# Tuning a nanobody against a YlxR family protein

The target was a YlxR family protein from Actinomycetes.

Target sequence: MVSPNRSRKGSARAQPVRTCIGCRDRVTPSELIRIVAVVSGSAVTAVPDPRRSAPGRGAHLHPSLACLELAVRRKAFTRALRVEGQIELAAVKAYLGDPEGSLTSPPDQVSSTTTSPPGGAHR

Starting nanobody, numbered sequentially along the chain: QVQLQESGGGLVQAGGSLRLSCAASRSLSSIDEMNWYRQPPGMQRELVATIHSDGIIIYADSVKGRFTISRDRARNTVYLQMNSLKPEDTGVYYCNAAIEVGPDYDFDQYWGQGTQVTVSS

All structures and binding changes described here are computational predictions, not experimental observations.

## CDR2 and CDR3 at target R79 and T19

The first variant, I56E + D106N, was predicted to bind far better than the starting nanobody. In CDR2, I56 had only grazed target R79, whereas E56 formed a salt bridge with it. In CDR3, N106 gave up the aspartate's salt bridge to target R26 but kept the hydrogen bonding to target T19, added a bond to the backbone of V17 and lay against R18. An amide can donate hydrogen bonds as well as accept them, which may suit this stretch of backbone. Either replacement could have driven the gain, and both entered the working design.

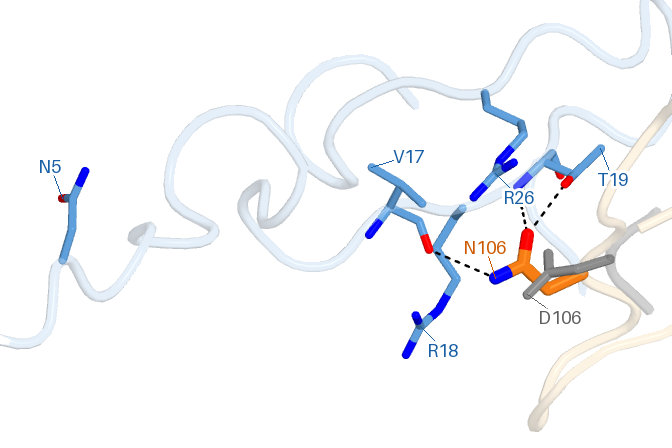
D106N near target V17, R18, T19 and R26, with the old side chain gray, the new one orange and the target's residues blue. Throughout, dashed lines are the polar contacts of just the one model drawn; the text counts only contacts that most of the models share.

H52D + N106D scored far below the working design. Binder H52 had rested against target R79, but D52 found no stable partner. D106 recovered the salt bridge to target R26 while losing V17 and R18. The nanobody shifted, and although its E33 now reached target R79, its D54 and E56 let go of that arginine and its E100 parted from target R82. Extra negative charge was evidently not enough, even on so basic a surface.

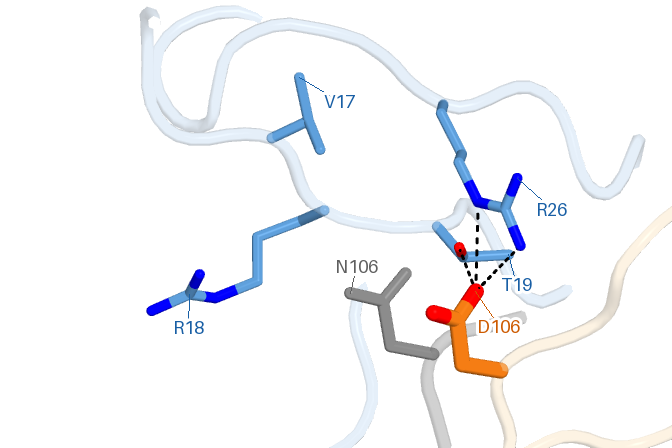
N106D beside target V17, R18, T19 and R26.

E56R + N106S was predicted to impair binding severely. R56 lost the salt bridge to target R79, plausibly through repulsion between the arginines, and the short S106 merely brushed target T19. The pose moved, making new salt bridges to target R74 and R57 but separating binder H52 and D54 from target R79, and binder E100 from target R82. With both sites disturbed, the loss could not be assigned to either replacement.

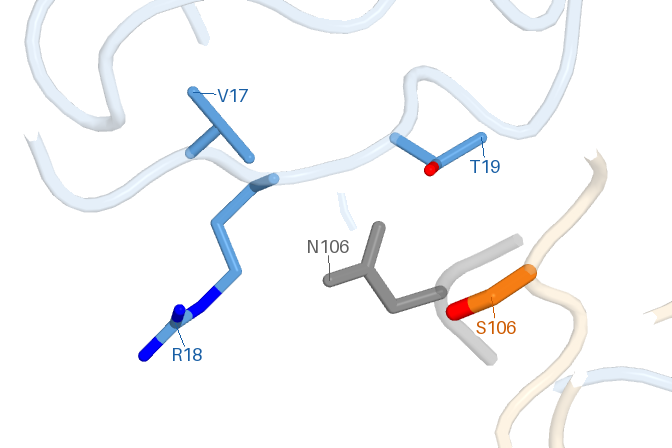
N106S with target V17, R18 and T19.

## The acids facing target R24, R26 and R79

With E33D in CDR1, the modelled interface deteriorated. Both acids formed a salt bridge with target R24, so the contacts did not explain the difference. Perhaps the shorter aspartate reached the arginine with poorer geometry.

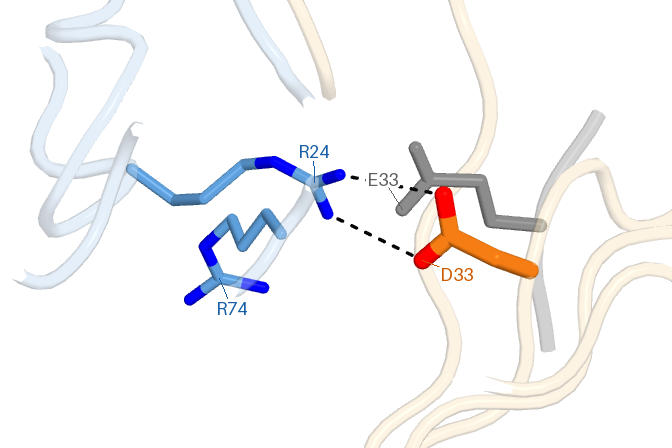
E33D near target R24 and R74.

D54G + D108P was predicted to diminish binding greatly. Glycine removed the salt bridge from binder position 54 to target R79, and proline reduced the one between position 108 and target R26 to simple packing. Nearby, binder Y105 traded target R79 for T19, and binder N106 traded the backbone of target T19 for R26. The lost charge pairs were the likely cost, although glycine and proline also alter a loop's flexibility. The working design still carried only I56E + D106N.

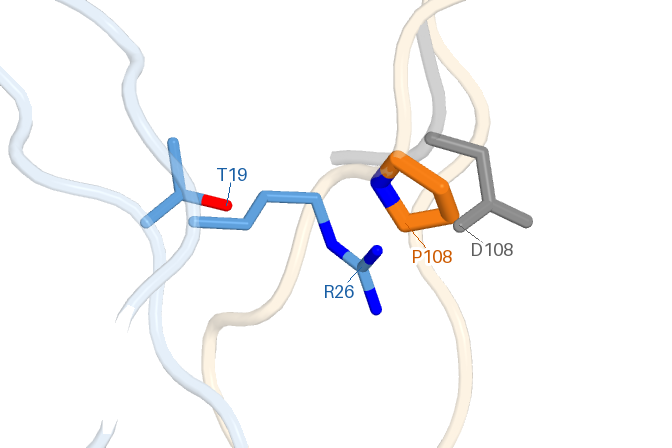
D108P alongside target T19 and R26.

## Packing around target R24, A59 and R79

F107L was predicted to improve binding. The phenylalanine had leaned on target R24 and used its backbone to hydrogen-bond with T19. Leucine kept these interactions, nestled against T19 as well, and added a bond from its backbone to target R26. As the pose adjusted, binder E33 paired with target R74, and binder Y105 left target R79 while gaining contact with A59 and a main-chain bond to G58. The smaller side chain seemed to let CDR3 seat more closely, and L107 joined the working design.

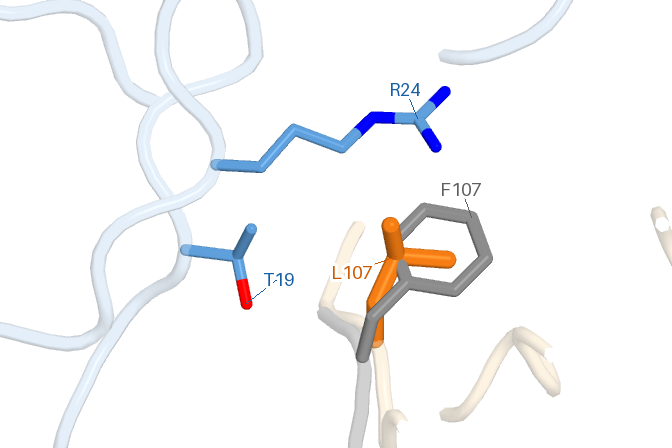
F107L next to target T19 and R24.

H52D, now on its own, scored far below the updated working design. Where histidine had lain against target R79, aspartate formed a salt bridge, and binder S53 gained a hydrogen bond to the same arginine. However, binder E56 lost its own salt bridge there. With D54 and E56 already present, another carboxylate probably competed for R79 while removing the ring that had supported it.

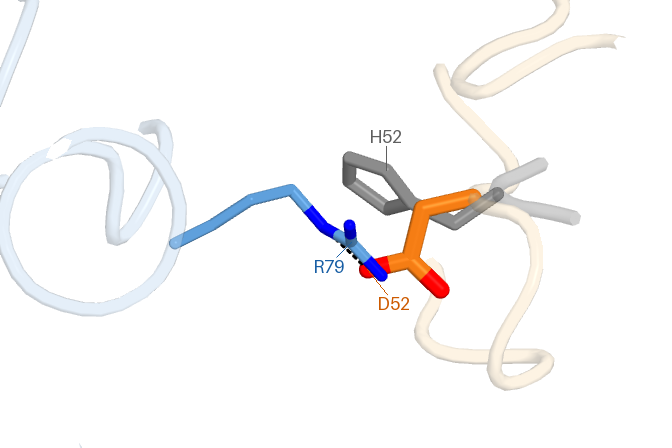
H52D and target R79.

For Y105G, the prediction was much worse binding. The tyrosine had sat against target I21, A59 and A80, a nonpolar patch among the arginines, with its backbone bonded to that of G58. Glycine held none of these contacts. The nanobody shifted, and its D104 left target G58 and paired with R18, suggesting that the ring had also helped to position its neighbours.

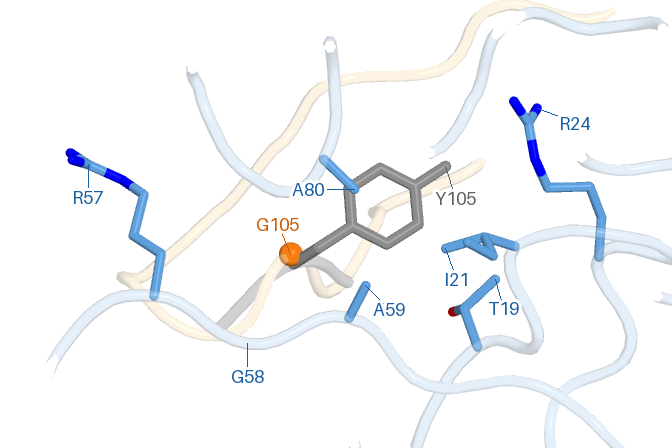
Y105G among target I21, G58, A59 and A80.

H52T was predicted to diminish binding, though less drastically than H52D. Threonine still touched target R79, while in the binder Y37 lost a hydrogen bond to target R74 and T50 gained one. That exchange offered no clear explanation, but a flat imidazole may fit against arginine better than a small branched side chain does. H52 stayed.

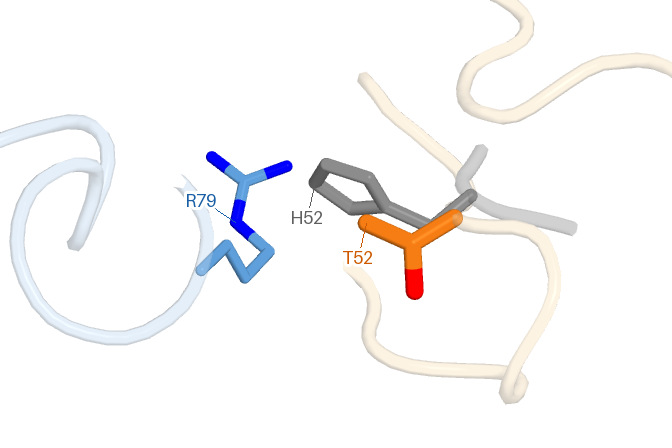
H52T beside target R79.

Y105W was predicted to boost binding. Tryptophan preserved the contacts with target I21, A59 and A80 and the main-chain bond to G58, and it extended to T19 and R24. Read alongside the glycine variant, this suggested that the patch rewarded a broad ring and had room for more than tyrosine supplied. W105 was carried into the working design.

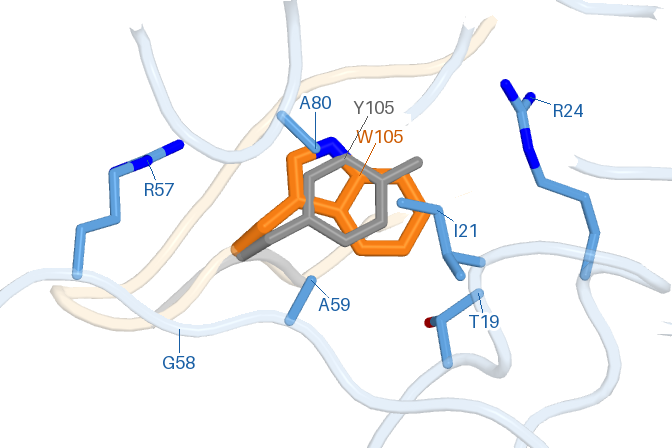
Y105W amid target T19, I21, R24, G58, A59 and A80.

## Along CDR3 and across to CDR2

E100Q + N106D left predicted binding essentially unchanged. Q100 made hydrogen bonds to target R57 and R82 in place of the glutamate's salt bridges. D106 held on to target R18 and T19 but lost the backbone of V17, and binder L107 lost its packing against target T19 and its backbone bonds to T19 and R26. The contacts did not explain why these losses cost so little; both replacements may have been mild, or one may have offset the other. Neither was kept.

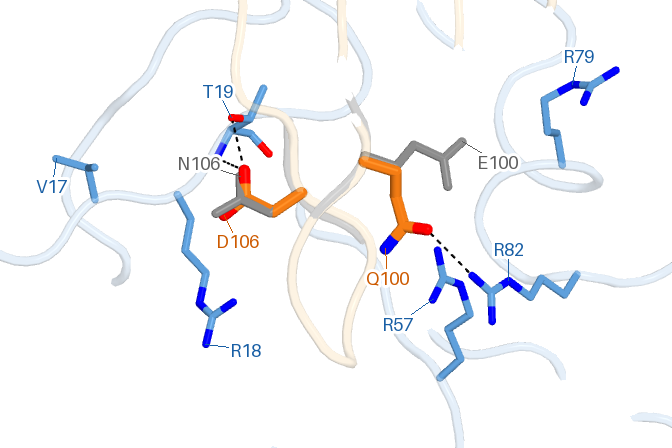
E100Q + N106D with target V17, R18, T19, R57 and R82.

I58R + L107I scored far below the working design. Binder I58 had lain against target R74, and L107 against target T19 and R24, but the variant could not be placed reliably on the target, so its contacts were unknown. An arginine facing R74 might be repelled, and a β-branched isoleucine might disturb the backbone bonds at position 107, though both ideas remained conjecture.

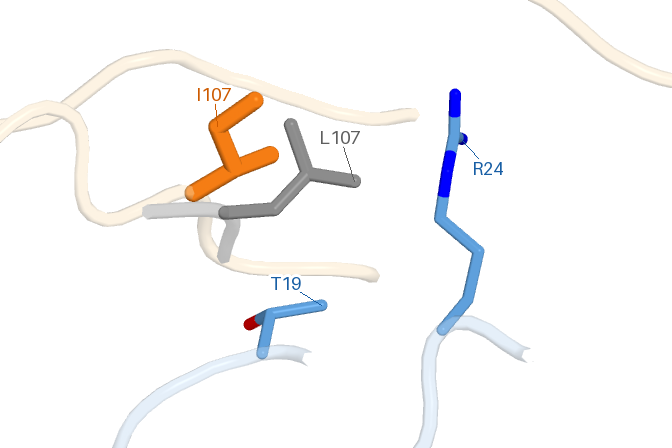
L107I near target T19 and R24, with the variant superimposed on the working design's pose.

The modelled interface deteriorated with D104G. The aspartate had formed a salt bridge with target R34, bonded to the backbone of G58 and fitted against G58 and H60, whereas glycine only skimmed target R18. In the shifted pose, binder P103 lost its backbone bond to target R57, and binder W105 lost target G58 and A59. D104 thus appeared to brace this part of the loop as well as supply charge.

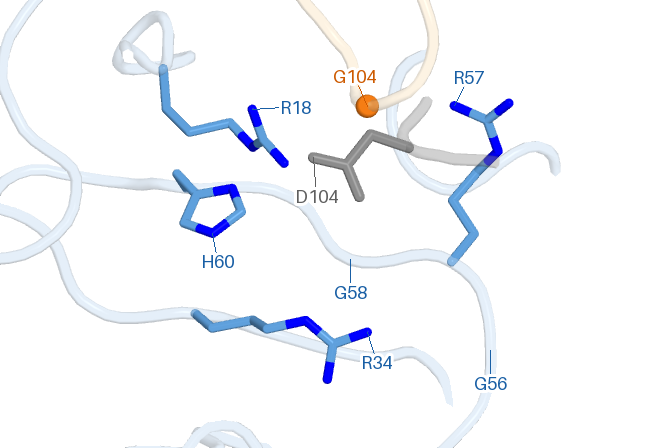
D104G near target R18, R34, R57, G58 and H60.

L107F, which restored the original residue, was predicted to bind far worse. Phenylalanine retained contact with target R24 and the backbone bond to T19, but lost the packing against T19 and the bond to R26. Binder W105 also lost target T19 and G58, and binder E33 lost target R74. The penalty exceeded the earlier benefit of leucine, possibly because the phenyl ring now crowded the larger W105.

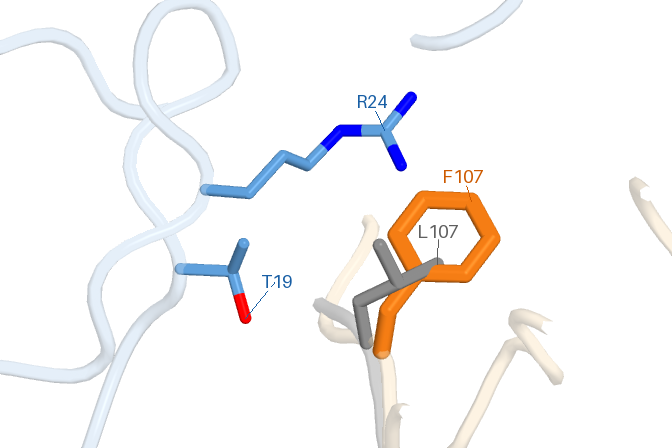
L107F alongside target T19 and R24.

D54E was predicted to impair binding sharply. Glutamate still formed the salt bridge with target R79, and the losses appeared over in CDR3, where binder L107 and D108 both disengaged from target R26. The local contacts did not account for so large an effect, although the longer side chain may have made it harder for both loops to fit at once. The working design kept D54.

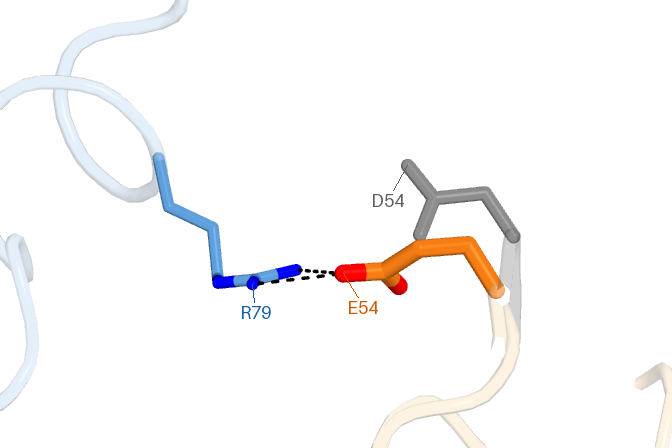
D54E at target R79.

## The interface as a whole

The best design carried I56E + Y105W + D106N + F107L. It was predicted to bind far better than the starting nanobody, and its interface was modelled with confidence.

Final sequence: QVQLQESGGGLVQAGGSLRLSCAASRSLSSIDEMNWYRQPPGMQRELVATIHSDGEIIYADSVKGRFTISRDRARNTVYLQMNSLKPEDTGVYYCNAAIEVGPDWNLDQYWGQGTQVTVSS

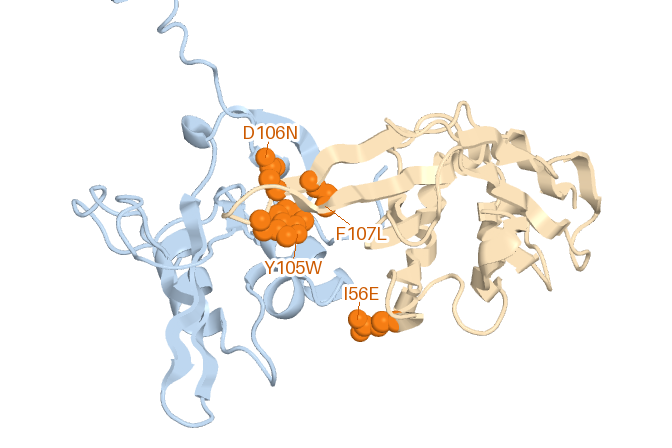
The whole final complex, with the target pale blue, the binder pale orange and the side chains that differ from the start as orange spheres.

The predictions favored a binder that met this target's arginines with well-placed acids: E33 for target R24 and R74, D54 and E56 for R79, D104 for R34, and D108 for R26. Length mattered, with glutamate preferred at binder position 33 and aspartate at 54. Histidine suited position 52 better than threonine or another acid did. Binder E100 and N106 made polar contacts but tolerated a joint replacement by glutamine and aspartate, and the individual contributions of E56, I58 and D108 were never isolated.

In CDR3, the predictions favored a large aromatic at 105, with tryptophan the best of those tried against target I21, A59 and A80, and a leucine at 107 whose backbone could reach target T19 and R26. They argued against glycine at 104 or 105, phenylalanine at 107 and, on evidence from paired replacements only, arginine at 56 or 58. Charge complementarity appeared to help most when it left the packing and backbone hydrogen bonds of CDR3 intact.